# Reading mutations in a minibinder against a Methanobacteriaceae endonuclease

The target is an endonuclease from Methanobacteriaceae, or possibly one domain of it.

Target sequence: MKRREKNHDQILKIITDQLQREGYTVKCHEKHKIPKIQGFKPDLYAVKNFKDIIIEVTRDPNRFSQNMKKWRRFGFNNNGTRFWIVTTPDLKETIKLQLQVFNIPAEIYYCNGNKIKKIS

Starting binder sequence: SQAERDTRLANIALDLATNLLKFIAEENASERETRELISRLTKAVKRVKREATLISGEYRRRLEDALALAEDPGAVKAAVDAYKAQL

Co-folded model of the target and the binder:
């Protein structure tokens, strides 16, 4: 069987399901009134006992420049809230390069099957 | 293919060079922040030039031009000031 690419919504569901199993309350941009973080709404916001996570899903590195202001504001949120970028395995080096150049603190995860894994 | 991957990385690095200068101008980054961000760009472009070997000579020349700009503080300041004038 050939590996198929997951679309944005499929990745959101995988993240949501995994975090809910881990005890997070997860708010989705399209389904919930999600709070703005320094002027921008993230794809997901997860809450668990002050271990909040701002989550952005990207499958297209060509859109990074359009997101760079938003992602810096998520990375430097001043609340100790973690910032995750969830991508595909083939884009991990590209996303690392983009985050490195713009000095954006974020943890990079990728979707593998029905789970997300941290790249490092 | 590896050539397609290498070309994509080169394009991203060149796009990042342009977008970083615009970002520095738009956010009015301090001189200290500018030096740090330009240093990060320089390291990234050098790494891409080293690792993305299956690219055209034109892409290689453009990466070299980006490095020359990044390593010249006067050229960086002039480019940032030009973007500020466009705002």
């Amino acid at each position: 069987m050939k590996r198929r690419e997951k679309n944005h919504d499929q990745i959101l569901k995988i993240i949501t399901d995994q975090l809910q199993r881990e005890g997070y309350t997860v708010k989705c941009h399209e389904k919930h009134k999600i709070p703005k973080i320094q002027g921008f709404k993230p794809d997901l916001y997860a809450v668990k006992n002050f271990k909040d996570i701002i989550i952005e899903v990207t499958r297209d590195p060509n859109r990074f420049s359009q997101n760079m202001k938003k992602w810096r504001r998520f990375g430097f949120n001043n609340n100790g809230t973690r910032f995750w970028i969830v991508t595909t395995p083939d884009l991990k080096e590209t996303i690392k390069l983009q985050l490195q150049v713009f000095n954006i603190p974020a943890e990079i995860y990728y979707c593998n099957g029905n789970k997300i894994k941290k790249i490092s | 293919s590896q050539a397609e991957r290498d070309t994509r990385l080169a394009n991203i690095a060149l796009d990042l060079a342009t977008n970083l200068l615009k970002f520095i101008a738009e956010e009015n980054a301090s001189e200290r922040e500018t030096r740090e961000l330009i240093s990060r760009l320089t390291k990234a472009v050098k790494r891409v030039k080293r690792e993305a070997t299956l690219i055209s000579g034109e892409y290689r020349r453009r990466l070299e031009d980006a490095l020359a700009l990044a390593e010249d503080p006067g050229a960086v300041k002039a480019a940032v000031d030009a973007y500020k004038a466009q705002l």

Every structure and binding effect described here is computed, and would need to be confirmed by experiment.

## 1. R40V

R40V, in the binder's second helix, makes the modelled interaction far weaker. Binder Arg40 lies against target Val101 and Asn103, hydrogen bonding to Asn103 and the backbone of Gln100. The mutant cannot be placed reliably, so its contacts are unknown. Valine may be too short to cover this patch, and its branching near the backbone suits helices poorly. The starting sequence remains the working design.

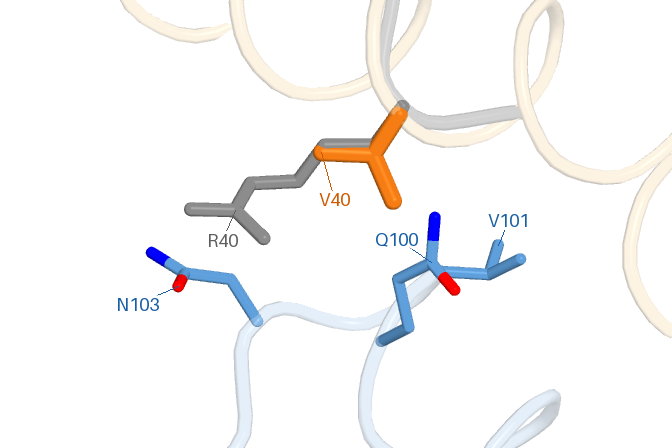
R40V is overlaid on the earlier pose near target Gln100, Val101 and Asn103, with the old side chain gray, the new one orange and target residues blue. In every panel, a dashed line is a polar contact in that particular model; the text follows the consensus of the predictions, so the two can differ.

## 2. D15L

With D15L, computed binding is about the same. Asp15, in the binder's first helix, has no consistent partner, and leucine only grazes target Pro61 and Asn62, probably burying too little surface to matter. Asp15 stays.

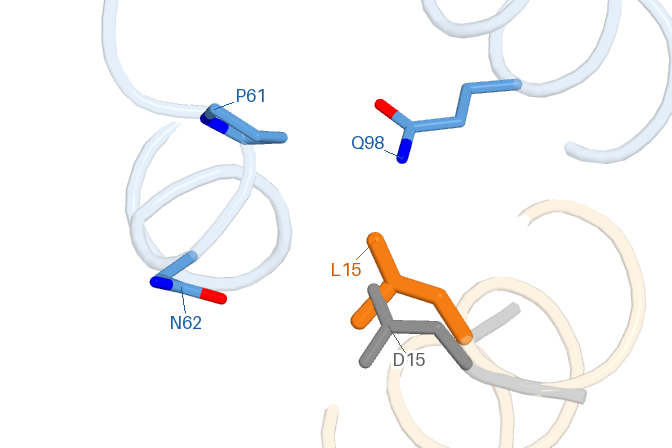
D15L is shown near target Pro61, Asn62 and Gln98, with the old binder overlaid on the new pose.

## 3. L20D and F23L

Together, L20D and F23L are expected to hurt greatly, and both are dropped. In the first helix, binder Leu20 rests on target Val101 and Phe102, while binder Phe23 meets target Met68, Arg72 and Phe102. The mutant has no dependable bound structure. Burying a charge against nonpolar side chains is costly, and losing the aromatic ring could leave a gap, but the two effects cannot be separated.

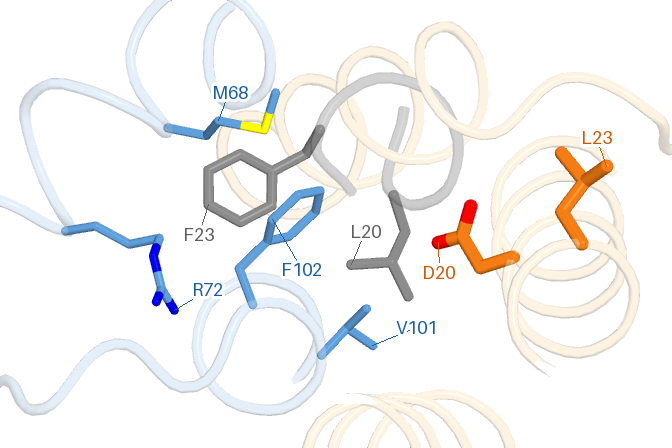
L20D and F23L are overlaid on the earlier pose beside target Met68, Arg72, Val101 and Phe102.

## 4. L67I

The L67I mutant ranks far higher and becomes the working design. Neither side chain at this third-helix position holds a contact with the target, yet the interface shifts. Binder Phe23 now touches target Ser65, and binder Glu26 hydrogen bonds to the same serine. Binder Arg40 trades its hydrogen bonds to target Gln100 and Asn103 for one to the Val101 backbone.

Isoleucine may alter how the binder's helices fit together, and hence the surface they present, though the contacts do not establish this.

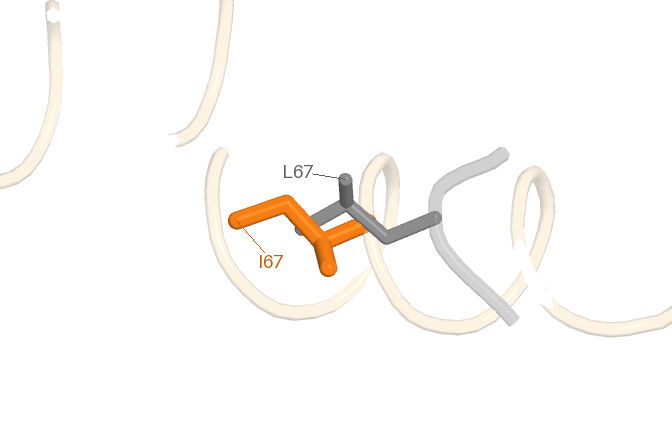
L67I is shown with no target residue close enough to draw.

## 5. L20T and A44V

Computed binding goes up with L20T and A44V, and both join the working design. Binder Thr20 only brushes target Phe64, Val101 and Phe102, giving up leucine's closer fit to the latter two. In the second helix, Ala44 scarcely reached the target, whereas Val44 sits against target Leu97 and Val101. Binder Leu37 also gains contact with Val101. Better filling of this hydrophobic patch is a plausible explanation, although neither mutation is tested alone.

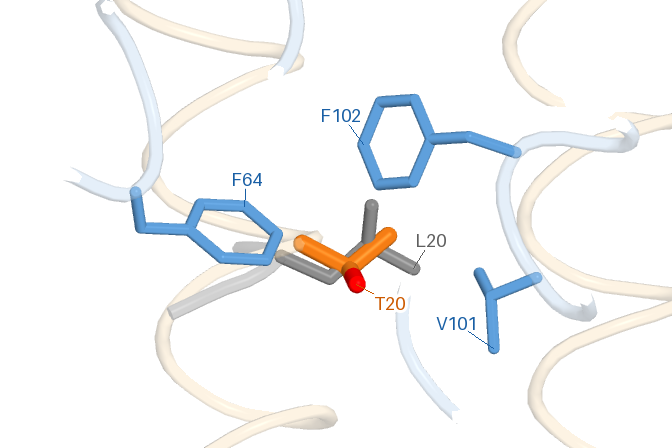
L20T is shown beside target Phe64, Val101 and Phe102.

## 6. V44I

V44I leaves the ranking essentially unchanged. Isoleucine keeps valine's contacts with target Leu97 and Val101 and also reaches Gln100. Valine apparently covers the useful nonpolar surface already, and it stays.

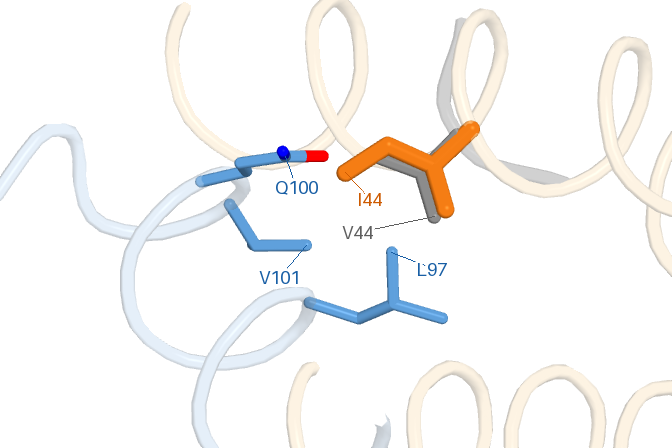
V44I is shown with target Leu97, Gln100 and Val101.

## 7. E27M

E27M is expected neither to help nor to hurt, and is not kept. Glu27, in the binder's first helix, lies along target Lys69 and forms a salt bridge with it. Methionine keeps the contact without the charge pairing, while binder Phe23 loses touch with that lysine. The bridge may be worth little because water competes for both charges.

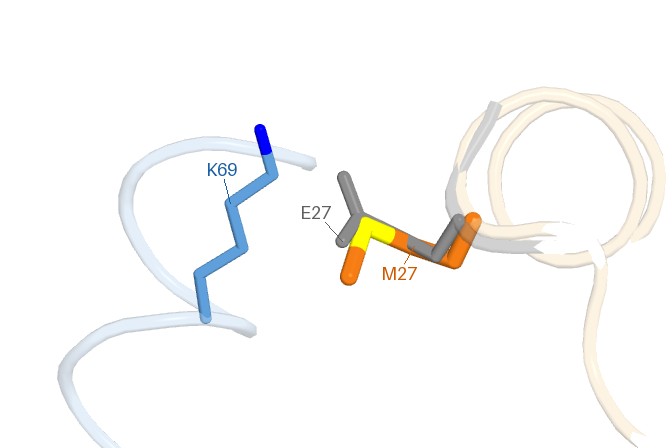
E27M is shown next to target Lys69.

## 8. R40L

The modelled interaction holds steady with R40L. Leucine still meets target Val101, but loses arginine's backbone hydrogen bond and its contact with target Asn103. Binder Leu37 also leaves Val101.

Compared with R40V, this suggests that reach or helix compatibility matters more than charge, although the two mutants come from different working designs. Arg40 is retained.

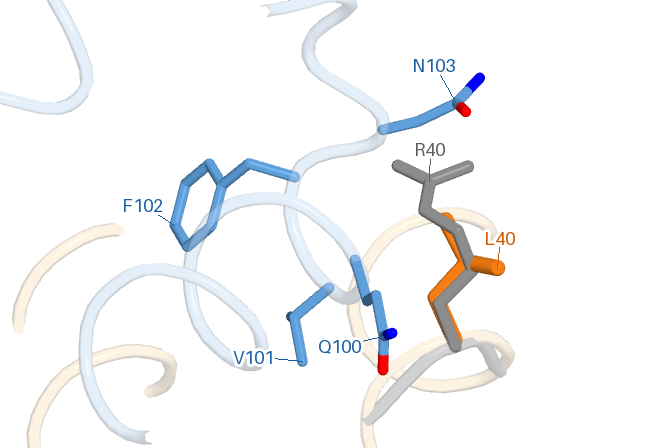
R40L is shown with target Gln100, Val101, Phe102 and Asn103.

## 9. T20L and K43R

Combining T20L with K43R gives about the same computed binding, so neither is adopted. Binder Leu20 regains its fit against target Val101 and Phe102, and binder Phe23 exchanges target Lys69 for Phe64. Position 43, in the second helix, has no lasting target contact with either side chain. Since restoring leucine changes little, A44V looks the likelier source of the gain in mutant 5.

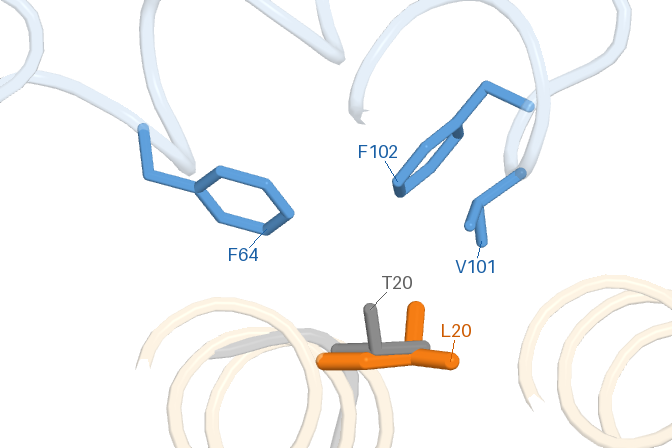
T20L is shown against target Phe64, Val101 and Phe102.

## 10. R8N and L37W

The mutant carrying R8N and L37W ranks level with the working design and is set aside. Binder position 8 engages the target in neither form. In the second helix, Trp37 keeps leucine's contact with target Phe102 but meets Arg72 in place of Val101. Binder Thr20 gains target Phe102 and binder Phe23 gains target Phe64, while Arg40 loses its hydrogen bond to the target backbone. These gains and losses may cancel.

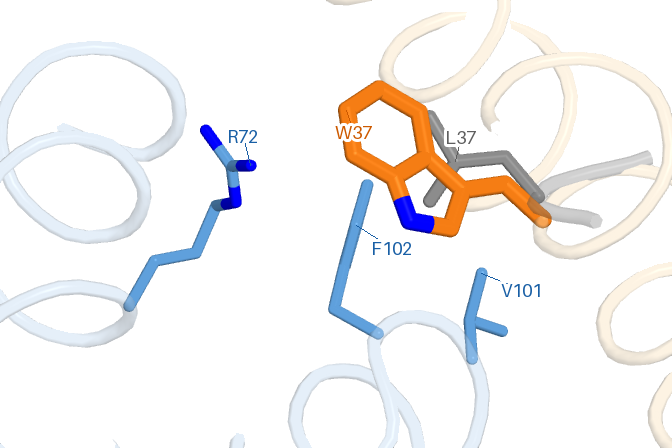
L37W is shown with target Arg72, Val101 and Phe102.

## 11. T20L and A78E

Pairing T20L with A78E makes no clear difference to the modelled interaction. Binder Leu20 and Phe23 change contacts just as in mutant 9, and position 78, in the fourth helix, has no regular target partner before or after. Leucine and threonine again seem interchangeable at position 20, and the working design stands.

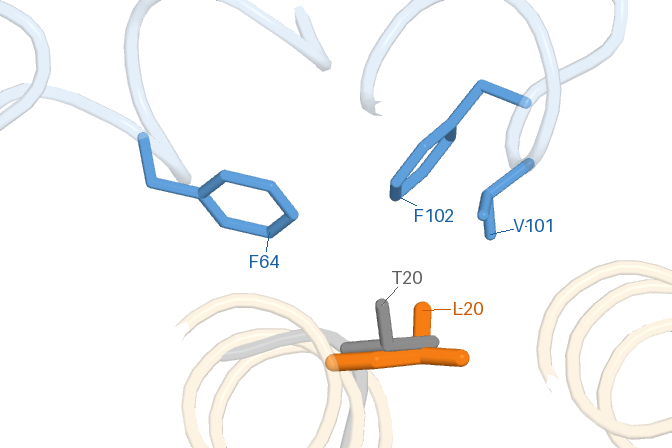
T20L is shown near target Phe64, Val101 and Phe102.

## 12. N19W and T20S

With N19W and T20S, computed binding goes down, and the pair is discarded. In the first helix, binder Asn19 touches target Phe64, while Trp19 also spreads over Ser65 and Phe102. Binder Ser20 only skims target Val101 and Phe102.

Elsewhere, binder Arg5 gains a salt bridge to target Glu93, binder Leu16 meets target Phe102, and binder Arg40 hydrogen bonds to the target's Gln100 backbone. However, binder Phe23 loses target Ser65 and Lys69, and binder Glu26 loses its hydrogen bond to Ser65. The bulky tryptophan may displace its neighbours, or serine may support the helix less well. Added contacts evidently do not guarantee a better prediction.

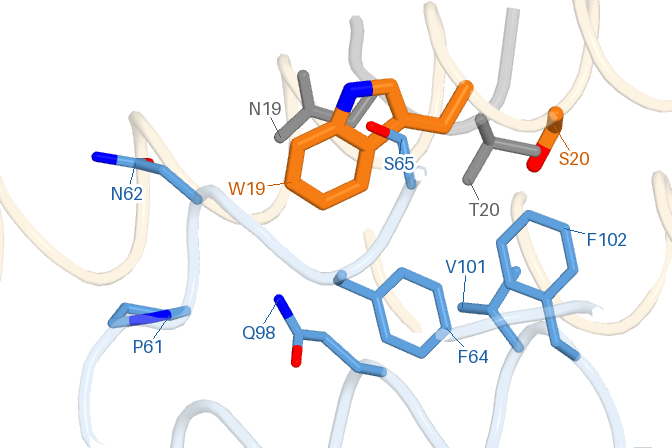
N19W and T20S are shown among target Pro61, Asn62, Phe64, Ser65, Gln98, Val101 and Phe102.

## 13. E26L

E26L has little effect on computed binding. Leucine cannot make binder Glu26's hydrogen bond to target Ser65 and hardly reaches that residue. The bond therefore seems dispensable, and is unlikely by itself to explain mutant 4 or 12. Glu26 stays.

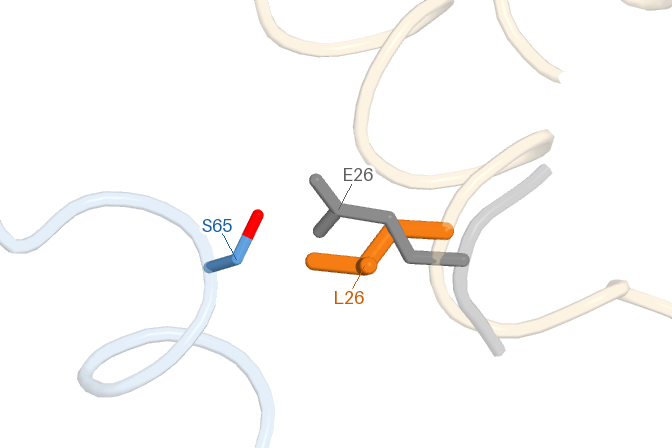
E26L is shown beside target Ser65.

## 14. L37Y and V44L

The modelled interaction gets weaker with L37Y and V44L, so neither is carried forward. Binder Tyr37 keeps target Phe102 and binder Leu44 keeps target Leu97, but both lose target Val101. Binder Phe23 gains target Phe64.

Uncovering Val101 is a plausible cause. Position 37 lost that contact without penalty in mutants 8 and 10, which points toward leucine's shape at position 44 or the combined loss, though tyrosine could also contribute.

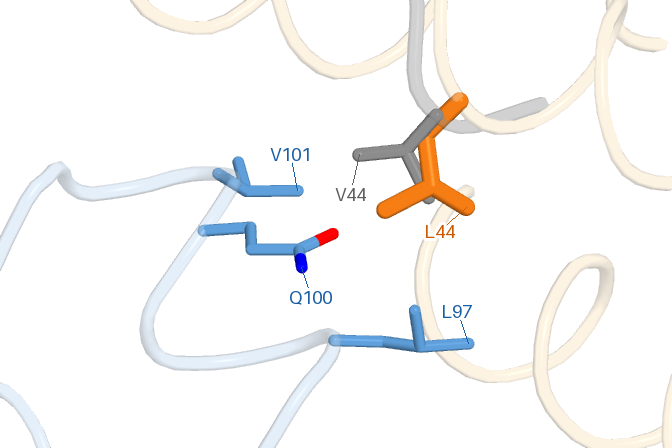
V44L is shown with target Leu97, Gln100 and Val101.

## 15. N28G

N28G ranks about equally and is not adopted. This binder loop position makes no sustained target contact as either residue, and any flexibility that glycine adds appears to be tolerated.

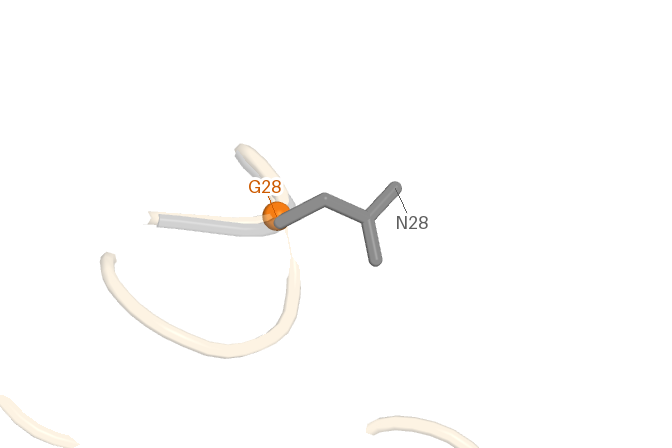
N28G is shown with no target residue within drawing distance.

## 16. A29V and R32E

Computed binding hardly moves with A29V and R32E, and the working design is unchanged. Binder positions 29, in a loop, and 32, in the second helix, lack persistent target contacts before and after. Binder Thr20 settles against target Phe102, without evident benefit.

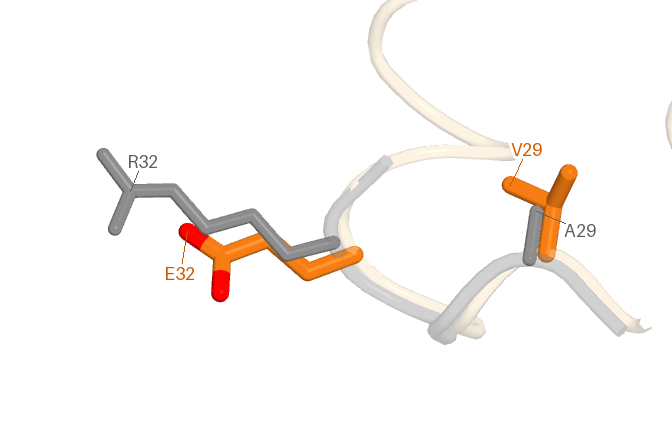
A29V and R32E are shown with no target residue near enough to include.

## 17. E27Q

E27Q is predicted to be neutral, and Glu27 is kept. Glutamine still lies against target Lys69 but cannot form the salt bridge. As with methionine, the binder's negative charge here appears optional.

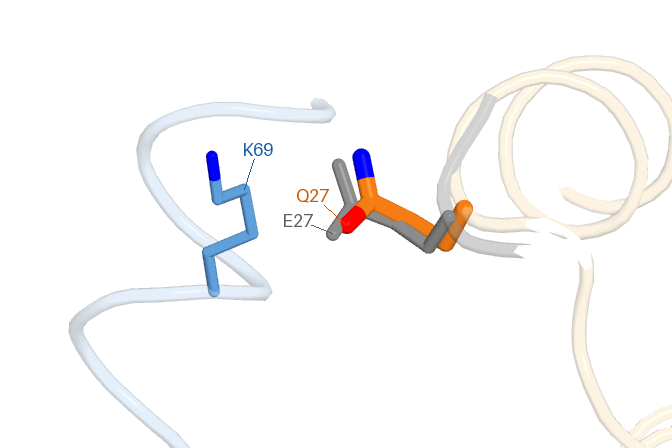
E27Q is shown alongside target Lys69.

## The final design and what the target wants

The best design overall is mutant 5, which carries L20T, A44V and L67I. It ranks far higher than the start, and its interface is predicted with confidence.

Final binder sequence: SQAERDTRLANIALDLATNTLKFIAEENASERETRELISRLTKVVKRVKREATLISGEYRRRLEDAIALAEDPGAVKAAVDAYKAQL

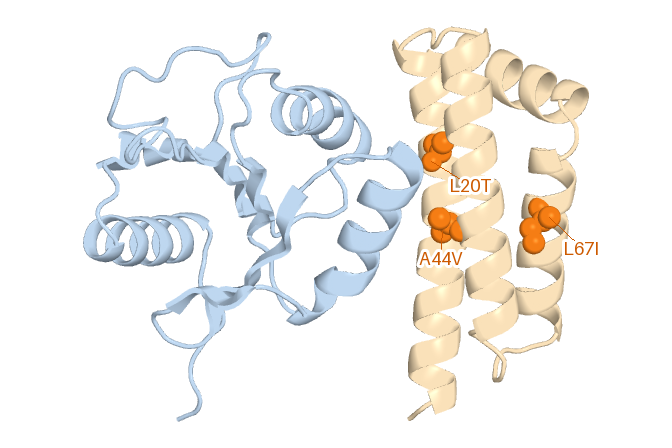
The final complex shows the target in pale blue and the binder in pale orange, with side chains that differ from the start as orange spheres.

The predictions favor a binder that covers the target's hydrophobic patch of Phe64, Met68, Leu97, Val101 and Phe102 with well-fitted nonpolar side chains. The binder's first helix supplies aliphatic Leu16 and aromatic Phe23, with Ile12 extending to target Glu93 and Thr94. Its second helix gathers Leu37, Leu41 and Val44 around target Val101. Valine or isoleucine suits binder position 44, threonine or leucine position 20, and arginine or leucine position 40. Away from the interface, isoleucine is strongly favored over leucine at binder position 67.

Polar contacts border this patch. Binder Glu26 and Glu27 can each be replaced at little predicted cost. The salt bridge from binder Glu33 to target Arg72 and the hydrogen bond from binder Arg47 to target Gln100 remain untested.

In the binder, the predictions disfavor valine at position 40 and the pairs Asp20 with Leu23, Trp19 with Ser20, and Tyr37 with Leu44. Taken together, they suggest keeping charge off the hydrophobic patch, keeping target Val101 covered, and choosing side chains for fit over bulk.